Designing an antibody Fv against RimI

The target is the ribosomal protein S18 acetylase RimI from Paenibacillus, possibly a single domain of it. The site is a largely helical surface, rich in charged side chains, together with neighboring loops.

Target sequence: MSEVQICPMRIEDYDKIAHFWSKIFGNTISLEFDSRERISAYLKRNPEFSTVAKKGDDIIGTVLCGHDGRRGSLYHVAVSEEYRHKGIANEMVQRSLSLLKQEGIGHAMLFAYLENTTAIQYWKKNRWVALPNVLYHYKHL

Starting Fv: VH: EVQLQESGPSLVKPSQTLSLTCSVTGDSVTKFLMNWIRKFPGNKLEYMGYINKRGQADYSPSLKSRISITRDTSKNQHYLQLNSVTSEDTATYYCASITAKTALFMEYWGQGTTLTVSS VL: DIVMTQSHKFMSTSVGHRVSITCKASQDVGTQLAWYQQKPGQSPKLLIYWARRRHTGVPDRFTGSGSGTDFTLTISNVQSEDLADYFCQQANEDPTTFGGGTKLEIK

Co-folded model of the target and the binder:
Amino acid sequence: MSEVQICPMRIEDYDKIAHFWSKIFGNTISLEFDSRERISAYLKRNPEFSTVAKKGDDIIGTVLCGHDGRRGSLYHVAVSEEYRHKGIANEMVQRSLSLLKQEGIGHAMLFAYLENTTAIQYWKKNRWVALPNVLYHYKHL
Amino acid sequence: EVQLQESGPSLVKPSQTLSLTCSVTGDSVTKFLMNWIRKFPGNKLEYMGYINKRGQADYSPSLKSRISITRDTSKNQHYLQLNSVTSEDTATYYCASITAKTALFMEYWGQGTTLTVSS
Amino acid sequence: DIVMTQSHKFMSTSVGHRVSITCKASQDVGTQLAWYQQKPGQSPKLLIYWARRRHTGVPDRFTGSGSGTDFTLTISNVQSEDLADYFCQQANEDPTTFGGGTKLEIK
Repeated sequence: MSEVQICPMRIEDYDKIAHFWSKIFGNTISLEFDSRERISAYLKRNPEFSTVAKKGDDIIGTVLCGHDGRRGSLYHVAVSEEYRHKGIANEMVQRSLSLLKQEGIGHAMLFAYLENTTAIQYWKKNRWVALPNVLYHYKHL
Repeated sequence: EVQLQESGPSLVKPSQTLSLTCSVTGDSVTKFLMNWIRKFPGNKLEYMGYINKRGQADYSPSLKSRISITRDTSKNQHYLQLNSVTSEDTATYYCASITAKTALFMEYWGQGTTLTVSS
Repeated sequence: DIVMTQSHKFMSTSVGHRVSITCKASQDVGTQLAWYQQKPGQSPKLLIYWARRRHTGVPDRFTGSGSGTDFTLTISNVQSEDLADYFCQQANEDPTTFGGGTKLEIK
């Protein structure tokens, strides 16, 4: 069985990444928001921080990661179902978090949907702290 | 190719301050999280602390009260200062870097410099 | 601090044989575990990281296994140049901590 590789996310893989995100996240993701152009700009602003897991030419996991000089953010954290429970998500997340730490970023944040109890339990088990008294607000500009 | 080299005194008297230099070649000190690790007689390794890419340092709790890690980007060097040394600080001192590839683990190590603390 | 224990300080073997070096963590470290090799007179070299991934240039005869608290470095088809100290490192919790080392001797 070929070895799973943990690599930086590259825009050259966008079509495979977008396909993976559509398959895993379905209705909870907008590929218009995460267009090739917007992800390319994100990766330029945040070089090296985002991570993919690859098996051969296939994308089997992602972490989209960046920072604004104060806080880091993780988005689109996922591993293909057949590759779960092998430590791959932890390797990708810890890679991204280590790179944030190396840049002097001492805090990271992420969002998890309340109905996604599996993700919430994963983050809790990995010592992420939920802030139940905070509402996320967004606005189209 | 990135190379790390420690330098400093080989002998220091008790109660003095140890000062060591880690010289970096092949890339800028600002591209690494640089760590200091020491190996005691008897083969035990101890992590001492790091300095990140922005020049912010953090230290092992056991050493926090007497350790300082700094850098000079113009000389491409990192520095370790350990105050109030005793014979228990006799060790080989290494600088080591963590990279994006290895994430949490030291990919490059210096050759090490042996310090004896003795009267 | 997480204590990393390598129960065998010395192991002896012969060329062509297989040896397994163990490392035990005092609490769950997931897969945030590395193995280093230090040959006499040399600095440490990274062999295995993330418990099982070989670093660049490390021969296939070195394999890492385990997760949680129990980890093993296996060297198959041992060669004379494998004479070294081997030690593990956990990176799950600060401060990172190391095992006491296992010195492999080749007859």

Antibody residues are labeled heavy or light and numbered sequentially along each chain. At the start, the heavy chain gathers around target Gln102 and Glu103, while the light chain forms salt bridges with target Glu91, Lys101 and Arg127. All structures and binding effects here come from computation, not measurement.

1. The first round puts threonine in place of heavy Asn52, which grazes target Lys101, Gln102 and Gly104, and tryptophan in place of heavy Arg54, which hydrogen-bonds to the backbone of target Glu103. Swapped into the starting design, the pair severely impairs predicted binding and is dropped. No reliable pose emerges. Trading a flexible cation for a bulky ring beside a glutamate may be costly, though threonine could also contribute.

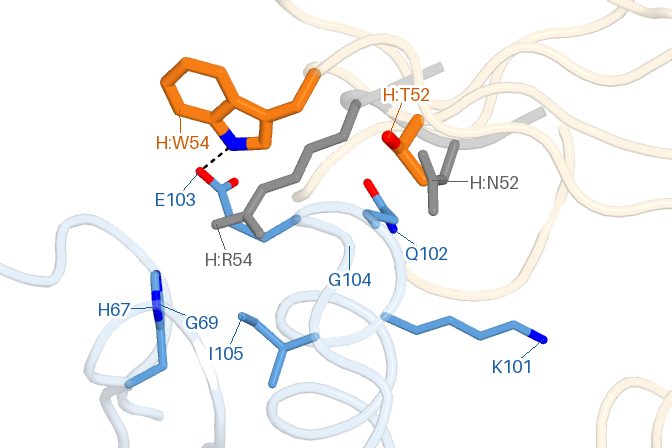
Heavy Thr52 and Trp54 near target Lys101 through Gly104, with old side chains gray, new ones orange and target residues blue. In every panel, a dashed line is a polar contact in that particular model; the text counts only contacts that most of the models share.

2. Tyrosine goes in place of both light Arg53, which bonds to target Glu91 and the Val4 backbone, and light Asn92, which has no steady contact. What the pair does is boost predicted binding, giving a new running best. Light Tyr53 lies against target Val4 and Ile6 and hydrogen-bonds to Glu91, while light Tyr92 brushes target Arg127. Tyrosine plausibly suits the mixed nonpolar and acidic patch, but neither substitution is tested alone.

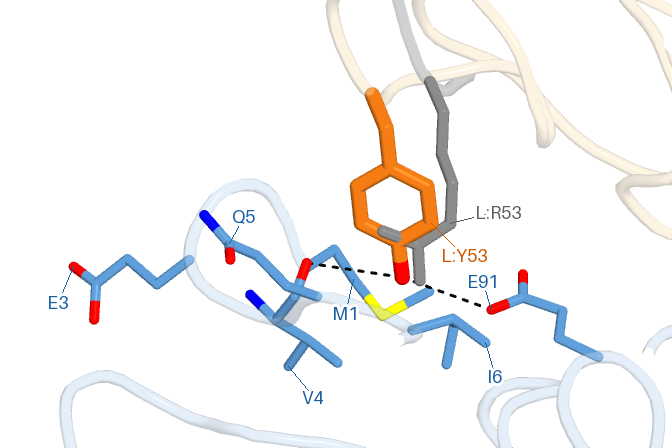
Tyrosine in place of light Arg53, near target Val4, Ile6 and Glu91.

3. Alanine replaces heavy Ile98, which grazes target Gln102, and serine replaces light Arg52, now salt-bridged to target Glu91. The computed verdict on binding is unfavorable, and the running best stands. The pose shifts, heavy Ala98 still grazes its neighbor, and light Ser52 has no steady partner. The lost salt bridge is the likelier cause.

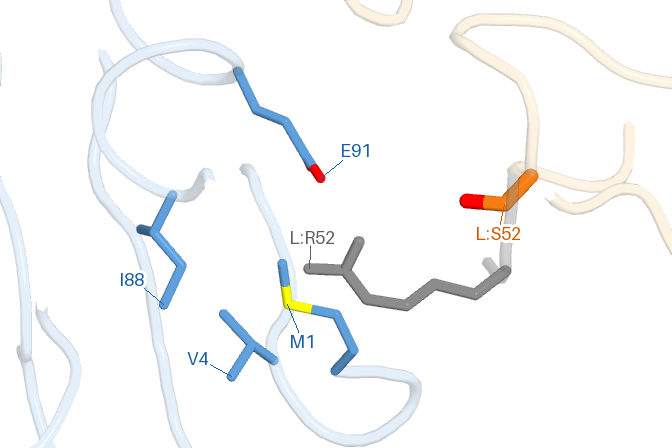
Serine in place of light Arg52, near target Ile88 and Glu91.

4. Tyrosine goes in place of light Arg52, the partner of target Glu91. When it is introduced, the modelled complex is far weaker, so arginine stays. The pose is uncertain, but a neutral ring probably cannot make up for the charge pairing.

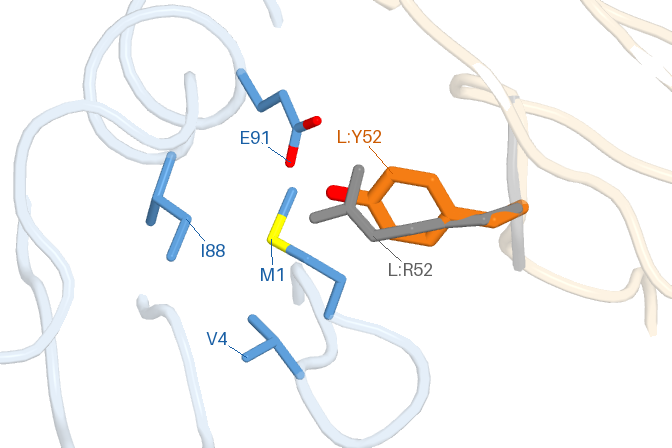
Tyrosine in place of light Arg52, laid onto the earlier pose near target Ile88 and Glu91.

5. Lysine replaces heavy Arg54, which contacts target Glu103, and tryptophan replaces light Tyr53, which touches target Val4, Ile6 and Glu91. Swapped into the running best, they greatly impair predicted binding and are discarded. No dependable pose shows why. Although both look conservative, lysine lacks arginine's reach and tryptophan lacks tyrosine's hydroxyl, and either may matter.

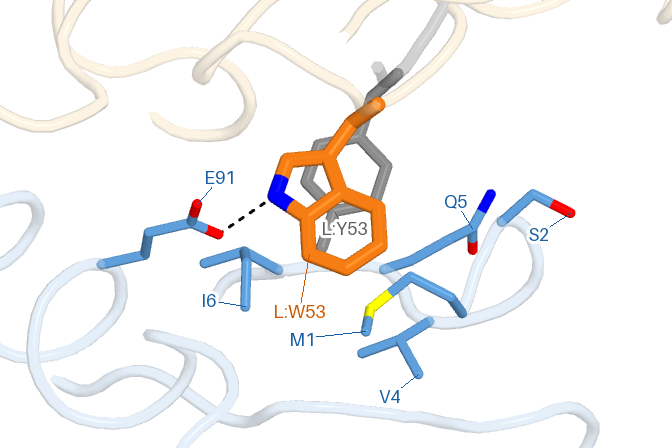
Tryptophan in place of light Tyr53, near target Val4, Ile6 and Glu91.

6. Histidine goes in place of heavy Leu104, which rests on target Ser98, and leucine in place of light Tyr92, which skims target Arg127. Their effect is to reduce predicted binding sharply, and neither is kept. With the pose unresolved, a poorly accommodated imidazole and a lost aromatic ring are only possible explanations.

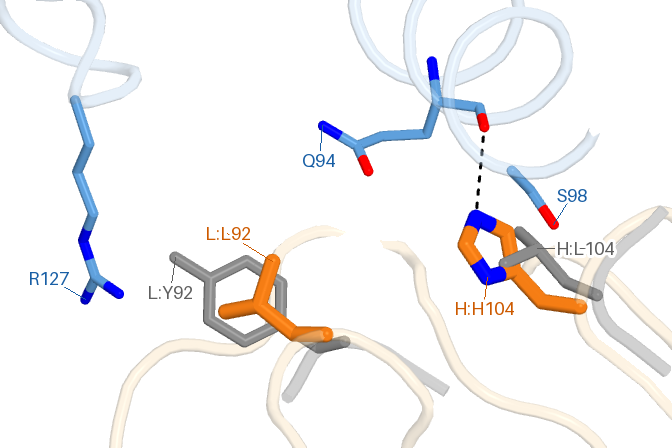
Heavy His104 and light Leu92, near target Gln94, Ser98 and Arg127.

7. Lysine replaces heavy Arg54, glutamate replaces light Tyr53, and glutamine replaces light Asp94. The old residues bond to target Glu103, Glu91 and Lys101, respectively. The predicted effect is strongly unfavorable, leaving the running best unchanged. New contacts cannot be assigned, but repulsion from target Glu91 and loss of the salt bridge to target Lys101 are plausible penalties.

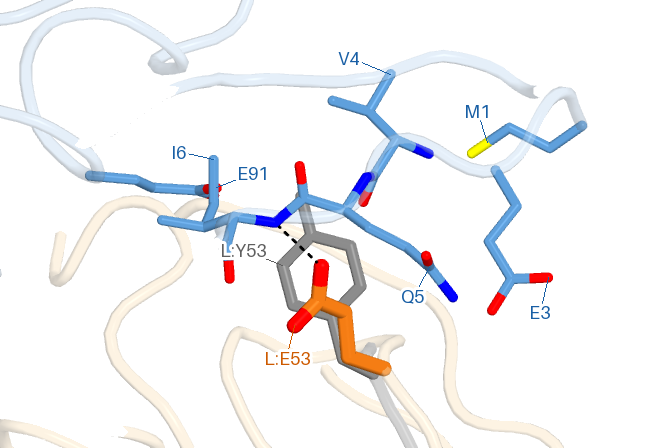
Glutamate in place of light Tyr53, near target Val4, Ile6 and Glu91.

8. Tyrosine goes in place of both heavy Ala100, which contacts target Glu48, Arg95 and Leu99, and light Gln32, which leans on target Gln94. With these introduced, the computed complex is much weaker, and both are set aside. There is no trustworthy pose, though either large ring might crowd the interface.

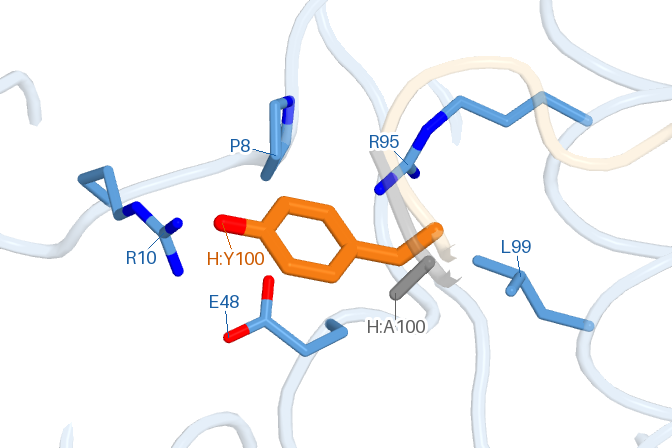
Tyrosine in place of heavy Ala100, near target Glu48, Arg95 and Leu99.

9. Tyrosine replaces heavy Lys53, which salt-bridges to target Glu103 and shares a backbone hydrogen bond with target Gln102. Serine replaces heavy Ile98, which grazes that glutamine. Placed in the running best, the pair badly impairs predicted binding and is rejected. The pose is unsettled, but removing a positive partner of target Glu103 may contribute.

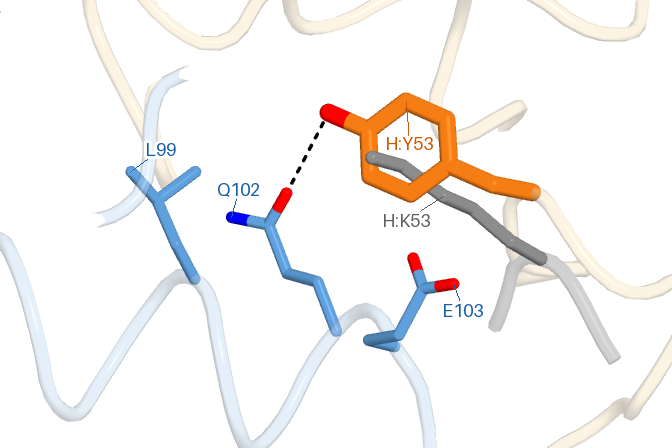
Tyrosine in place of heavy Lys53, near target Leu99, Gln102 and Glu103.

10. Lysine goes in place of light Arg52, which pairs with target Glu91. What this does is reduce predicted binding, so arginine is retained. No firm pose is available. Since serine and tyrosine designs also lose ground, the position probably depends on arginine's length and forked guanidinium group as well as its charge.

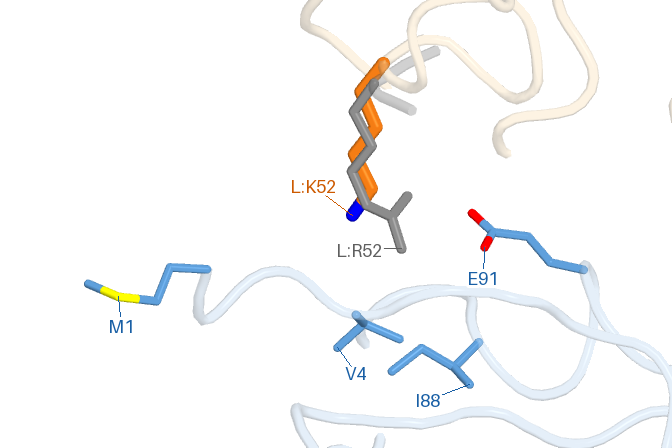
Lysine in place of light Arg52, near target Ile88 and Glu91.

11. Methionine replaces heavy Leu33, which sits against target Gln102, and valine replaces heavy Ala100, which contacts target Glu48, Arg95 and Leu99. The computed call is favorable, and this becomes the running best. Heavy Met33 additionally reaches target Lys101. Heavy Val100 still meets target Glu48 and Leu99 but loses the backbone hydrogen bond to target Arg95. Modestly extended nonpolar side chains may fit more snugly, though the credit cannot be divided.

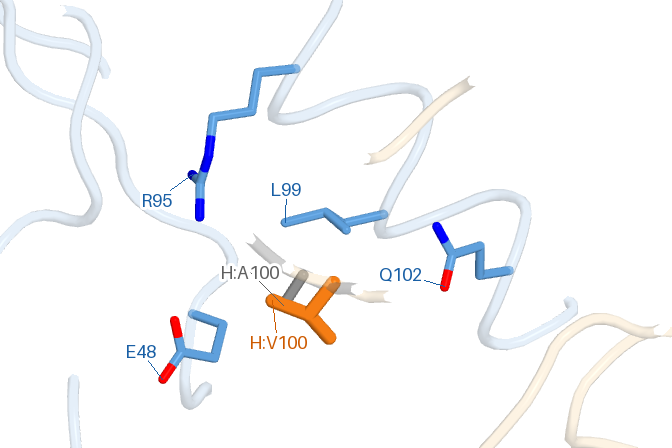
Valine in place of heavy Ala100, near target Glu48, Arg95 and Leu99.

12. Threonine goes in place of heavy Arg54, now only skimming target Glu103 and Gly104, and leucine in place of heavy Ile98, which grazes target Gln102. When both are introduced, the modelled complex is weaker, and neither is retained. Threonine remains peripheral and leucine presses on target Gln102, but heavy Thr99 loses its backbone hydrogen bond there. That disturbance, or the lost charge near target Glu103, could be responsible.

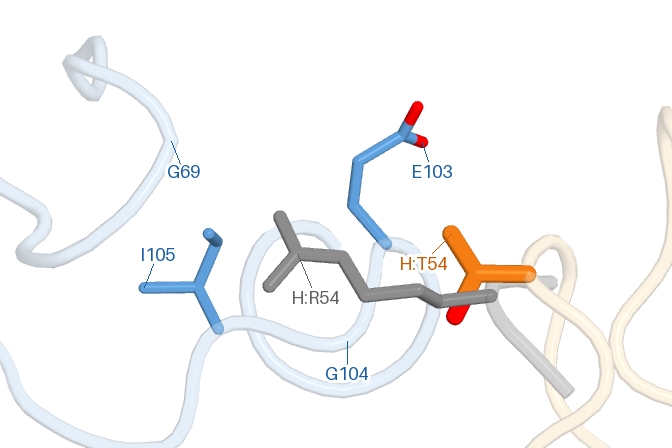
Threonine in place of heavy Arg54, near target Gly69, Glu103 and Gly104.

13. Alanine alone replaces heavy Ile98, still in marginal contact with target Gln102. Swapped into the running best, it boosts predicted binding and is carried forward. Alanine hardly touches the target either, but heavy Lys53 gains a hydrogen bond to target Gln102 as other contacts come and go. The smaller residue may let neighboring loops settle, which also points toward light Ser52 as the liability in round 3.

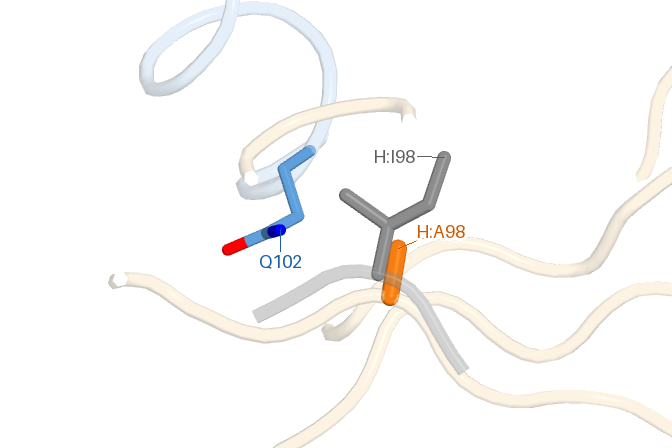
Alanine in place of heavy Ile98, near target Gln102.

14. Tyrosine replaces heavy Lys101, proline replaces heavy Leu104, and phenylalanine replaces heavy Met106. Of the old residues, only the leucine makes steady contact, with target Ser98 and Lys101. Together they raise predicted binding and form the new running best. Heavy Tyr101 lies on target Pro8 and hydrogen-bonds to target Arg10, while the new proline merely brushes target Ser98 and phenylalanine has no steady contact. The added aromatic contact may help, as may a stiffer loop, but no substitution is isolated.

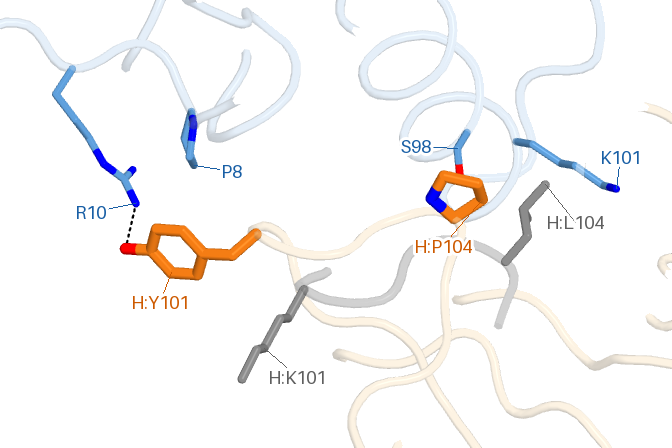
Heavy Pro104 and Tyr101, near target Pro8, Arg10, Ser98 and Lys101.

15. Glycine goes in place of heavy Gln56, which grazes target Gly104. The predicted effect is about neutral, and the running best stands. Glycine makes no steady contact, suggesting that the glutamine side chain contributes little.

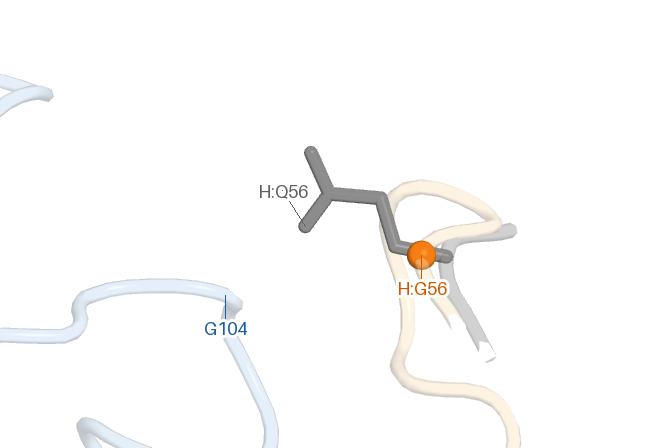
Glycine in place of heavy Gln56, near target Gly104.

The best design overall comes from round 14, with a confidently modelled interface and far better predicted binding than the start. It carries heavy Met33, Ala98, Val100, Tyr101, Pro104 and Phe106, and light Tyr53 and Tyr92.

Final Fv: VH: EVQLQESGPSLVKPSQTLSLTCSVTGDSVTKFMMNWIRKFPGNKLEYMGYINKRGQADYSPSLKSRISITRDTSKNQHYLQLNSVTSEDTATYYCASATVYTAPFFEYWGQGTTLTVSS VL: DIVMTQSHKFMSTSVGHRVSITCKASQDVGTQLAWYQQKPGQSPKLLIYWARYRHTGVPDRFTGSGSGTDFTLTISNVQSEDLADYFCQQAYEDPTTFGGGTKLEIK

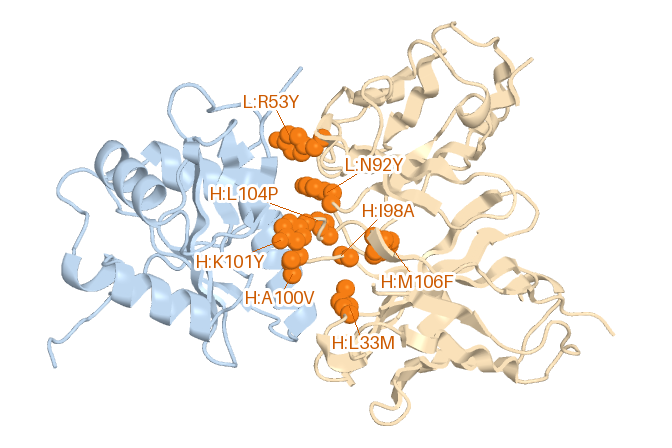
The final complex, with the target pale blue, the binder pale orange and side chains that differ from the start as orange spheres.

The predictions favor a binder that complements this site's charges: light Arg52 against target Glu91, heavy Lys53 and Arg54 beside target Glu103, and acidic light Glu93 and Asp94 against target Arg127 and Lys101, respectively. The case for light Arg52 is the most direct, since even lysine falls short there.

Around these charges, the favored designs place aromatic rings: light Trp50 along target Glu91, Gln94 and Arg95, light Tyr53 on target Val4 and Ile6, and heavy Tyr101 by target Pro8 and Arg10. They use moderate nonpolar side chains at heavy 33 and 100, and a small one at heavy 98. The predictions discourage removing salt bridges and, on the less certain evidence of combined substitutions, replacing heavy Arg54, putting glutamate or tryptophan at light 53, or adding large rings at heavy 100 and light 32.